# Side-chain chemistry in a minibinder for an M48 peptidase domain

How can a small protein grip a surface that is greasy, charged and polar by turns? This site, on a peptidase M48 domain-containing protein from Planctomycetia, mixes hydrophobic side chains that favor burial with charged groups and backbone atoms that need polar partners. The structures and binding outcomes here all came from a computational model judging predicted interfaces, and none was measured.

Target sequence: MPESAPFPISSEEQRNRLLRIRRLAKTLGFEGLVEYRHVVSNSGGAQYGIGSTSDQDLLVVFAEAFERDADPDDFSLEAILAHERGHQLIVWHSKLSRILARGIELVSEEILASLIGSLIVEREQDRRDLYHKALYEAVAHGIDSTHAIRLLHDLRLLLEKAL

Starting binder, 76 residues: KIKNLLLYFLLLIKRYKGSKIFKEFLEEHDYDEEDFSILLDFDDDDDIDISDYTKEQIDFLMKAARRFIFFLRLNQ

A model of the two together, with the target as the first chain:
């Protein structure tokens, strides 16, 4: 549908955003190409994908990520990127891929990516935000909240062993 | 590594086999389901053994895996 135009920024600010994204991606251990695109997307602010034209993994960050980061009641940039790093870890670590396969009906890749993200961020607020995102996804898919809490607890322990 | 990506691709194919999104992926790239039959012979629990694959087969499967991962991100 029609794009929402992001708030205009200077070329200098665009470069500064890219530098910040690169620094955070490095801290989180992301391996691959990092791009900033000054547009709004429906991806939650960032999207991990293996590039269609190269052999390297690709992380694209959108303007929305910075708008969310500026809102203290929304996800920080670090949390947004940690979720995407979770996707990368699932792709390249067979133990994590197999956890996804075994949990197909109850566990989505989005839940696992958020849980993995919660294990790799430095700040406690980001850990809580990513955990709650995973819980929200489980409940949205029909798992009752008490069962979802136990499921996520067990999954986190399994992920800690795999990482 | 090649084995890790192909394992992930195998798991994705098995998860989405028969689904509308997988059929759309095949059509978008002019693939047949049988193009991936060699990979489908492995169980989820087994290590993937690609020692007999040609470079062309590996390159094809790696490219298809990357395309499907990207396709899923666009359509979810």
């Amino acid at each position: 549908m029609p794009e929402s135009a992001p708030f205009p920024i200077s070329s200098e600010e665009q470069r500064n955003r890219l530098l910040r994204i690169r620094r955070l991606a490095k801290t989180l251990g992301f391996e691959g190409l990092v791009e900033y695109r000054h547009v709004v997307s429906n991806s939650g602010g960032a999207q991990y994908g293996i590039g269609s034209t190269s052999d390297q993994d690709l992380l694209v960050v959108f303007a929305e990520a910075f708008e969310r980061d500026a809102d203290p009641d929304d996800f920080s940039l670090e949390a947004i990127l940690a979720h995407e790093r979770g996707h990368q870890l699932i792709v390249w670590h067979s133990k994590l891929s197999r956890i996804l396969a075994r949990g197909i009906e109850l566990v989505s890749e989005e839940i696992l990516a958020s849980l993995i993200g919660s294990l790799i961020v430095e700040r406690e607020q980001d850990r809580r935000d990513l955990y709650h995102k995973a819980l929200y996804e489980a409940v949205a898919h029909g798992i009752d909240s008490t069962h979802a809490i136990r499921l996520l607890h067990d999954l986190r322990l399994l992920l800690e062993k795999a990482l | 590594k090649i084995k890790n990506l192909l394992l992930y691709f195998l798991l994705l194919i098995k998860r989405y086999k028969g689904s509308k999104i997988f059929k759309e992926f095949l059509e978008e790239h002019d693939y047949d389901e049988e193009d991936f039959s060699i990979l489908l012979d492995f169980d989820d629990d087994d290590d993937i053994d690609i020692s007999d694959y040609t470079k062309e087969q590996i390159d094809f499967l790696m490219k298809a895996a990357r395309r499907f991962i990207f396709f899923l991100r666009l359509n979810q």

At the start, the binder's first helix lay along the target stretch from Ile90 to Ile104. Its fourth helix met target Gln47, Tyr48, Ile50, Asp55, His87 and Glu109, while an acidic binder loop approached target Arg98. Each round changed the binder and compared the variant with the running best.

## 1. p.Leu7Met and p.Arg15Lys

From what the model said, p.Leu7Met with p.Arg15Lys likely diminished binding. In the binder's first helix, Leu7 had rested against target Ser94 and Arg98, and Arg15 against target Ile104. Methionine is more flexible than leucine, and lysine keeps arginine's charge on a smaller head group. The variant could not be placed reliably, so its contacts offered no explanation.

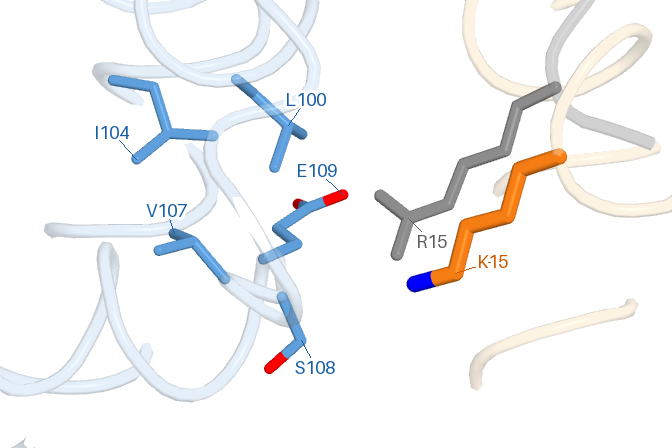
The p.Arg15Lys site near target Leu100, Ile104 and Val107, with the old side chain gray, the new one orange and target residues blue. Dashes in these pictures mark polar contacts in a single prediction; the description keeps to bonds found in a majority of the models.

## 2. p.Leu11Phe and p.Arg15Ser

If p.Leu11Phe and p.Arg15Ser were made, binding would probably be compromised. Binder Leu11 had fitted against target Ser97 and Ala101. A rigid ring may have crowded that helix face, or the short serine may have fallen short of target Ile104. With no dependable pose, both ideas remained conjecture.

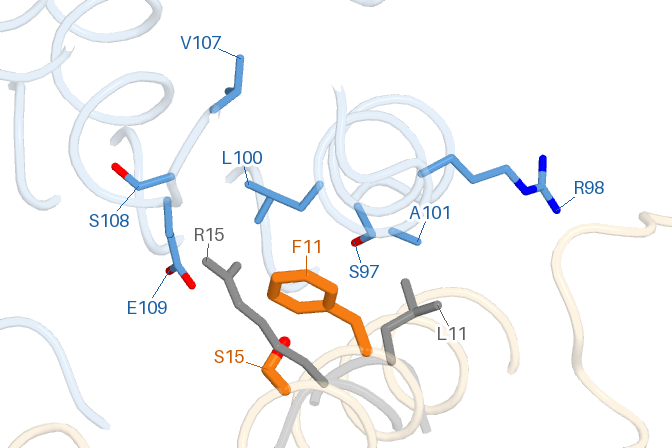
The p.Leu11Phe and p.Arg15Ser sites with target Ser97, Arg98, Leu100 and Ala101.

## 3. p.Leu7His and p.Arg15Asp

With p.Leu7His and p.Arg15Asp present, the binder's hold was predicted to loosen. Histidine put a polar ring where leucine had met target Ser94 and Arg98, while aspartate shortened binder position 15 and reversed its charge. The binding geometry was uncertain, and either change could have been responsible.

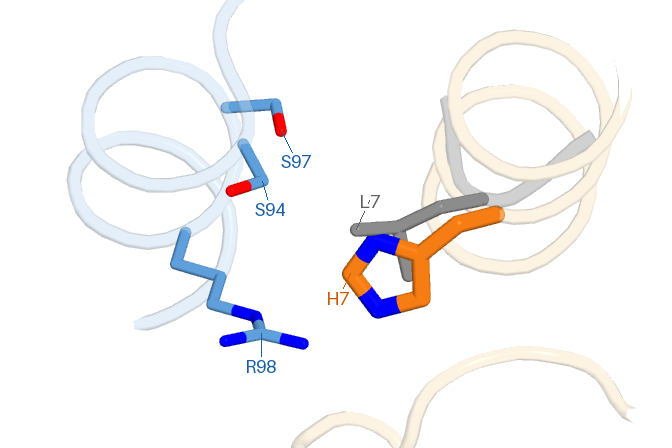
The p.Leu7His site beside target Ser94, Ser97 and Arg98.

## 4. p.Arg15Lys and p.Ala64Ser

For p.Arg15Lys with p.Ala64Ser, the computed result was a loss relative to the running best. Binder Ala64, in the fourth helix, had made no lasting target contact, though serine generally supports a helix less well than alanine. No trustworthy complex emerged to separate that effect from the replacement of binder Arg15. The starting design remained the running best.

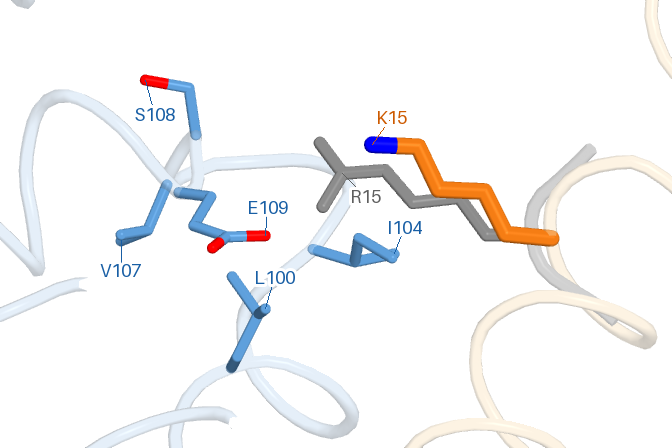
The p.Arg15Lys site with target Leu100, Ile104, Val107 and Glu109.

## 5. p.Asn4Gln

Due to p.Asn4Gln, the modelled interaction was reinforced. Binder Asn4, early in the first helix, had leaned on target Trp92 and hydrogen-bonded to its backbone. Glutamine still lay against Trp92, but bonded instead to the target's Val91 backbone and Ser97, and also touched Ser94. Its extra methylene plausibly brought the amide within reach of better partners.

The gain came even though binder Arg15 left target Ile104, binder Ile69 eased away from target Ile50, and binder Arg73 lost its bond to the target's Tyr48 backbone. Gln4 was carried forward.

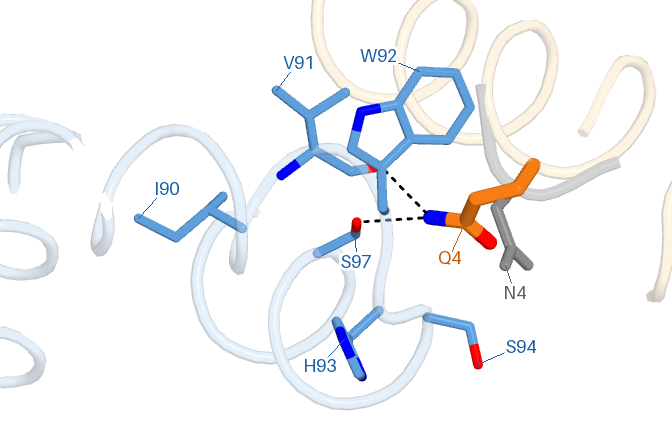
The p.Asn4Gln site among target Val91, Trp92, Ser94 and Ser97.

## 6. p.Asp46Glu

The p.Asp46Glu variant was predicted to associate about as readily as the running best. In the binder's acidic loop, the backbone of Asp46 had hydrogen-bonded to target Arg98, which glutamate only grazed. That bond apparently mattered little, and the change was not kept.

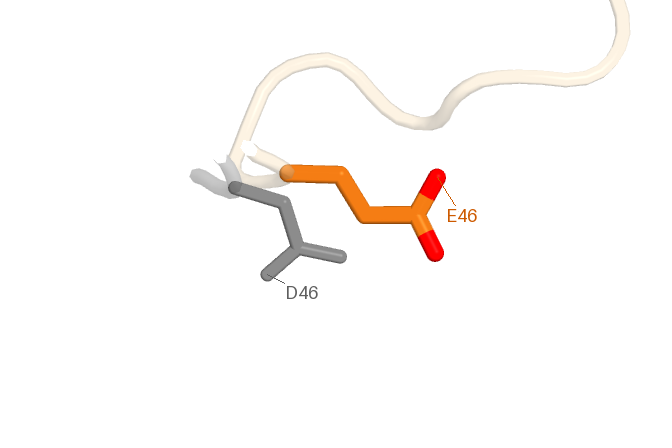
The p.Asp46Glu site, with no target residue near enough to be drawn.

## 7. p.Ile69Ser and p.Leu72Ile

From what the model said, p.Ile69Ser with p.Leu72Ile likely enhanced binding greatly. Both lay in the binder's fourth helix. Ile69 had only brushed target Ile50, and serine brushed target Ile50 and Glu109. Neither residue at binder position 72 engaged the target steadily.

The larger shifts occurred elsewhere. Binder Leu5 now packed against target Ile50, and binder Leu12 and Arg15 against target Leu100. Meanwhile, binder Asp46 and Asp47 lost their polar links to target Arg98, and binder Arg66 lost a salt bridge to target Asp55. The pair may have let the first helix seat more snugly, though neither change could be credited alone. Both were carried forward.

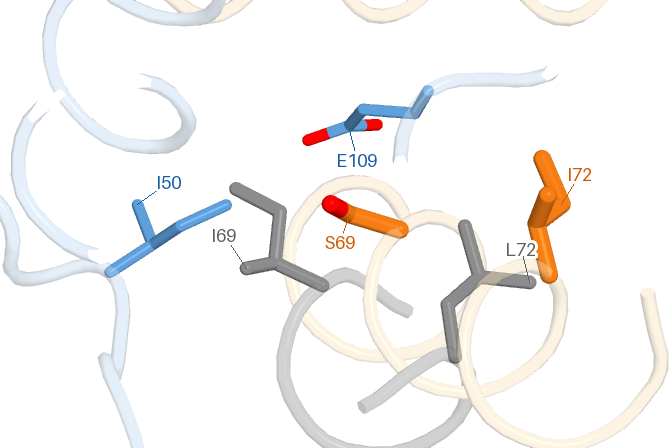
The p.Ile69Ser and p.Leu72Ile sites with target Ile50 and Glu109.

## 8. p.Lys1Arg

If p.Lys1Arg were made, binding would probably be about the same. At the binder's amino terminus, both residues lay against target Thr53. One long, positive side chain seemed to serve as well as the other, and Lys1 stayed.

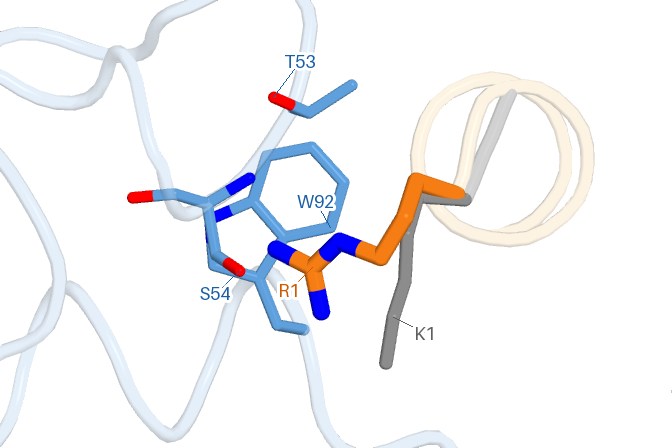
The p.Lys1Arg site near target Thr53, Ser54 and Trp92.

## 9. p.Leu5Phe and p.Gln76Arg

With p.Leu5Phe and p.Gln76Arg present, the hold was predicted to loosen sharply. Phenylalanine kept binder Leu5's contacts with target Ile50 and Trp92 and added target Val91. At the binder's far end, Gln76 had skimmed target Ser108 and His141, whereas arginine skimmed only His141. The contacts did not explain so large a loss, although ring bulk or the added charge might have contributed.

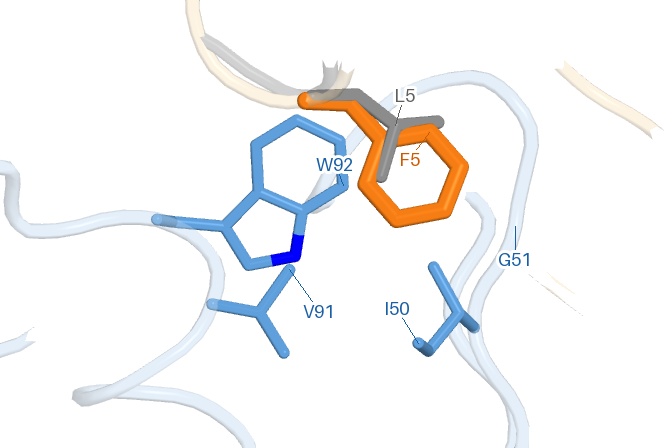
The p.Leu5Phe site among target Ile50, Gly51, Val91 and Trp92.

## 10. p.Leu7Met and p.Arg73Asn

For p.Leu7Met with p.Arg73Asn, the computed result was a large loss. In the running best, binder Arg73 lay against target His87 and had regained its bond to the target's Tyr48 backbone. Asparagine made only glancing contact with target His87, Glu109 and Glu110, and methionine weakened binder position 7's contact with target Arg98. A short, neutral side chain probably could not replace arginine's reach in this acidic neighborhood, but the two effects were not separated.

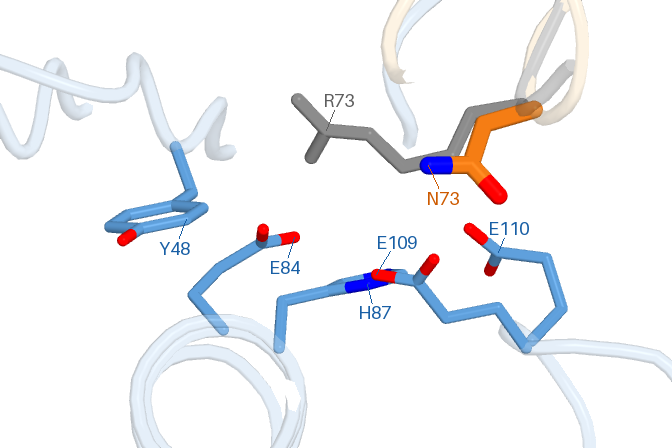
The p.Arg73Asn site with target Tyr48, Glu84, His87, Glu109 and Glu110.

## 11. p.Leu11Asn and p.Arg15Glu

Due to p.Leu11Asn and p.Arg15Glu, the modelled interaction was severely undermined. Binder Leu11 had covered target Ser97, Arg98 and Ala101. Binder Arg15 had bonded to the backbone of target Leu100 and Val107, around the end of a target helix. Asparagine gave up hydrophobic surface, and glutamate cannot normally donate hydrogen bonds to backbone carbonyls. Either could have mattered, but the variant had no reliable pose to inspect.

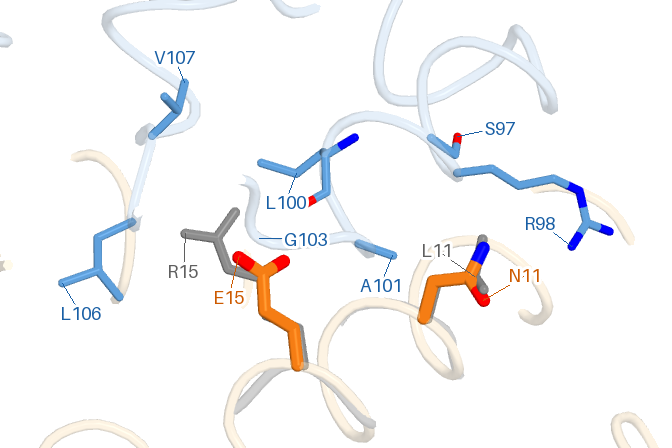
The p.Arg15Glu and p.Leu11Asn variant laid onto the earlier design's pose, with target Ser97, Leu100, Ala101 and Val107.

## 12. p.Gln4Thr and p.Arg73Tyr

The variant with p.Gln4Thr and p.Arg73Tyr was predicted to associate far less readily. Threonine kept the contact with target Trp92 but lacked glutamine's bonds to target Val91 and Ser97. Tyrosine rested on target Glu110, abandoning target Tyr48 and His87, and binder Leu12 slipped off target Leu100. Losing polar anchors on both contacting helices was a plausible cause.

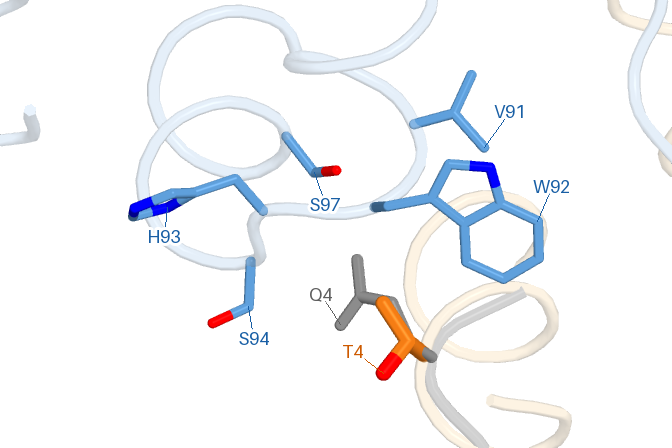
The p.Gln4Thr site with target Val91, Trp92, Ser94 and Ser97.

## 13. p.Gln4Met and p.Leu11Phe

From what the model said, p.Gln4Met with p.Leu11Phe likely diminished binding greatly. Methionine has roughly glutamine's length but no amide to offer target Val91 and Ser97. Phenylalanine again added bulk opposite target Ser97 and Ala101. The complex was too uncertain to show which mattered more.

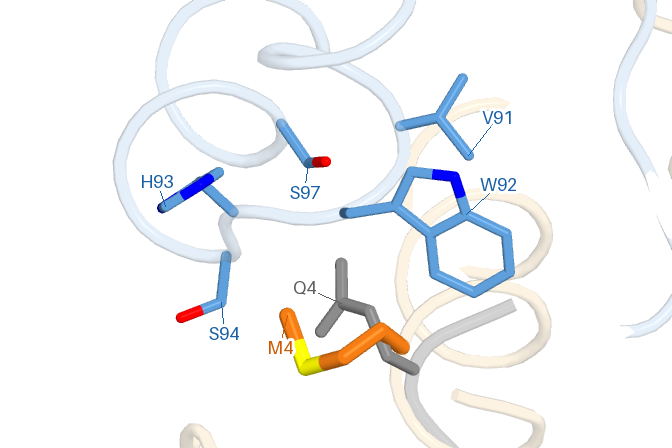
The p.Gln4Met site beside target Val91, Trp92, His93 and Ser97.

## 14. p.Arg15Lys and p.Ser37Gln

If p.Arg15Lys and p.Ser37Gln were made, binding would probably be improved. Lysine kept arginine's bonds to the backbone of target Leu100 and Val107 and added bonds to that of Gly103 and Ile104. Its compact ammonium group may have suited the carbonyls gathered where the target helix turns into a loop. Binder Tyr16 also gained contact with target Glu105, while binder Leu12 left target Leu100.

Position 37, in the binder's third helix, made no steady target contact before or after, but an indirect contribution could not be excluded. Lys15 had also appeared in the losses of rounds 1 and 4, so its value probably depended on the accompanying changes or the remodelled interface. Both changes were carried forward.

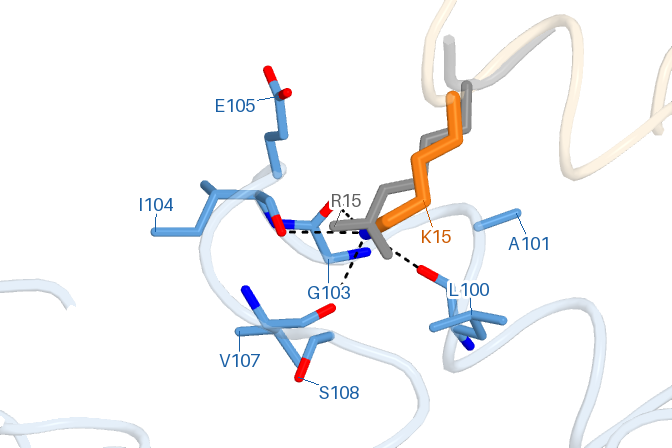
The p.Arg15Lys site among target Leu100, Gly103, Ile104 and Val107.

## 15. p.Leu10Phe and p.Ile13Leu

With p.Leu10Phe and p.Ile13Leu present, the predicted hold stayed about the same. These positions in the binder's first helix did not steadily touch the target in either form. Target Arg98 exchanged binder Leu7 and Asp44 for binder Asp45 and Asp46, suggesting that it could accept alternative partners. Neither change was kept.

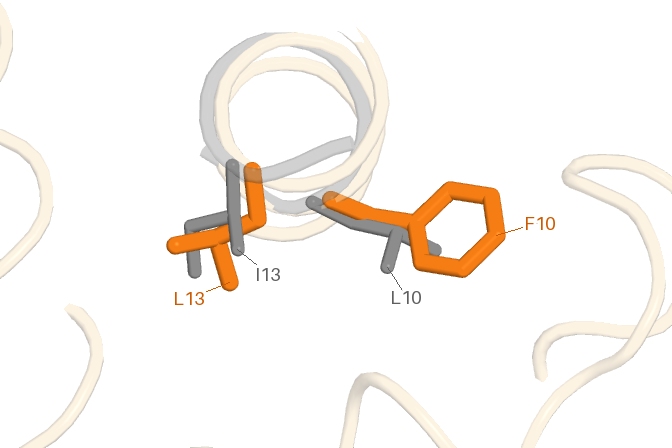
The p.Leu10Phe and p.Ile13Leu sites, with no target residue close enough to appear.

## 16. p.Ile21Lys and p.Arg66Lys

For p.Ile21Lys with p.Arg66Lys, the computed result was a large loss. Position 21, in the binder's second helix, lost its faint contact with target Glu105. Binder Lys66 kept arginine's contact with target Ile50, gave up target Ser52 and formed a salt bridge with target Asp55. Binder Tyr8 also gained target Ile90, binder Arg73 paired with target Glu109, and binder Gln76 reached target Glu110.

These gains left the loss unexplained. Replacing a hydrophobic isoleucine with a charged residue might have disturbed the binder's own packing.

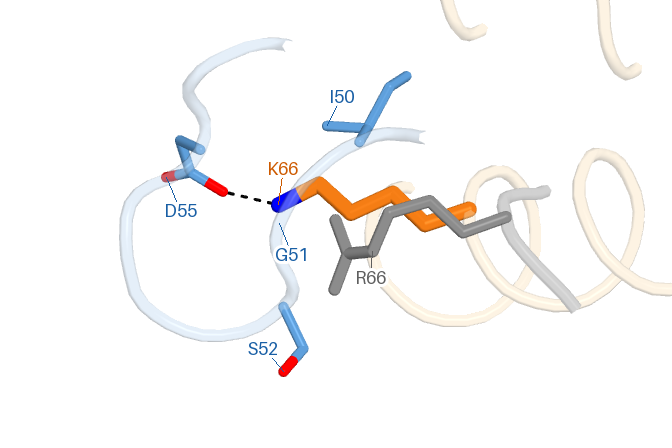
The p.Arg66Lys site with target Ile50, Ser52 and Asp55.

## 17. p.Gln4Pro

Due to p.Gln4Pro, the modelled interaction was undermined. Proline still touched target Trp92 but lost target Ser94 and the bonds to target Val91 and Ser97. Binder Leu7 shifted from target Arg98 to Ser94, and binder Tyr8 gained target Ile90. This single change supported the inference that glutamine's amide mattered, although proline can also alter helix geometry.

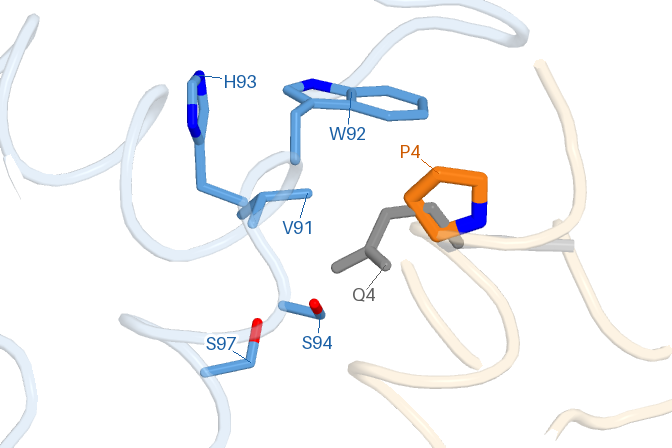
The p.Gln4Pro site near target Val91, Trp92, Ser94 and Ser97.

## 18. p.Lys1Arg and p.Asp46Glu

The variant with p.Lys1Arg and p.Asp46Glu was predicted to associate about as readily as the running best. Binder position 1 now lay against target Trp92 with either side chain, and either acid at binder position 46 merely grazed target Arg98. These charge-preserving changes were as neutral together as they had been apart, and were not kept.

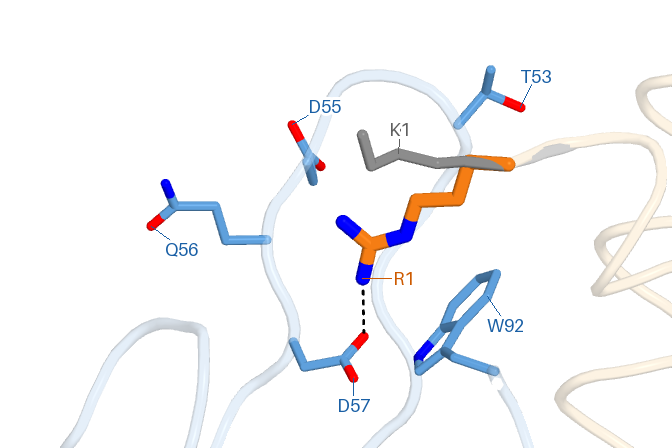
The p.Lys1Arg site with target Thr53, Asp55 and Trp92.

## 19. p.Phe70Gln

From what the model said, p.Phe70Gln likely had little effect on binding. Both side chains, in the binder's fourth helix, only skimmed target Gln47, while binder Leu7 picked up target Ser94. The aromatic ring apparently contributed little to the interface, and the running best stood.

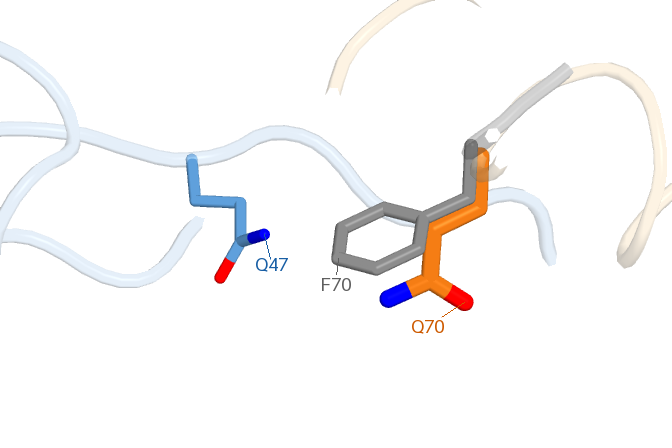
The p.Phe70Gln site beside target Gln47.

## What the predictions favored

The best design overall came from round 14 and carried p.Asn4Gln, p.Arg15Lys, p.Ser37Gln, p.Ile69Ser and p.Leu72Ile. It was predicted to bind far better than the start, with a confidently modelled interface.

Final binder: KIKQLLLYFLLLIKKYKGSKIFKEFLEEHDYDEEDFQILLDFDDDDDIDISDYTKEQIDFLMKAARRFSFFIRLNQ

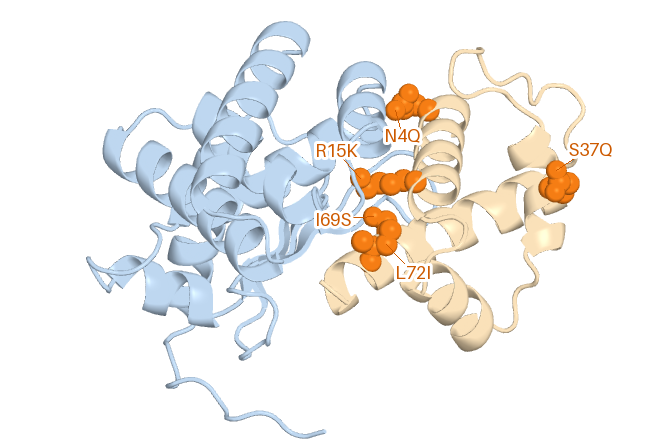
The final complex, with the target pale blue, the binder pale orange and the side chains that differ from the start as orange spheres.

The predictions favored long hydrogen-bond donors that reached the target's backbone: binder Gln4 at target Val91, binder Lys15 at the turn from target Leu100 to Val107, and binder Arg73 at target Tyr48. Only Gln4 was tested in isolation. Between these anchors, binder Leu5 covered target Ile50 and Trp92, binder Leu7 met target Arg98, and binder Leu11 covered target Ser97 to Ala101. Binder Tyr8 bonded to target Glu109, binder Arg66 lay on target Ile50, and the binder's acidic loop met target Arg98 and Arg102. The largest predicted gain paired binder Ser69 with Ile72, at the margin of the interface.

The predictions disfavored proline at binder position 4. With the caution that these came in pairs, they also disfavored threonine or methionine at 4, phenylalanine at 5 or 11, asparagine at 11, methionine or histidine at 7, serine or an acid at 15, replacement of Arg73, and lysines at 21 and 66 together. Positions 1, 10, 13, 46 and 70 tolerated the changes tried. Overall, the modelled target preferred leucine-sized packing held between well-placed donors, and extra contacts or salt bridges alone did not ensure a gain.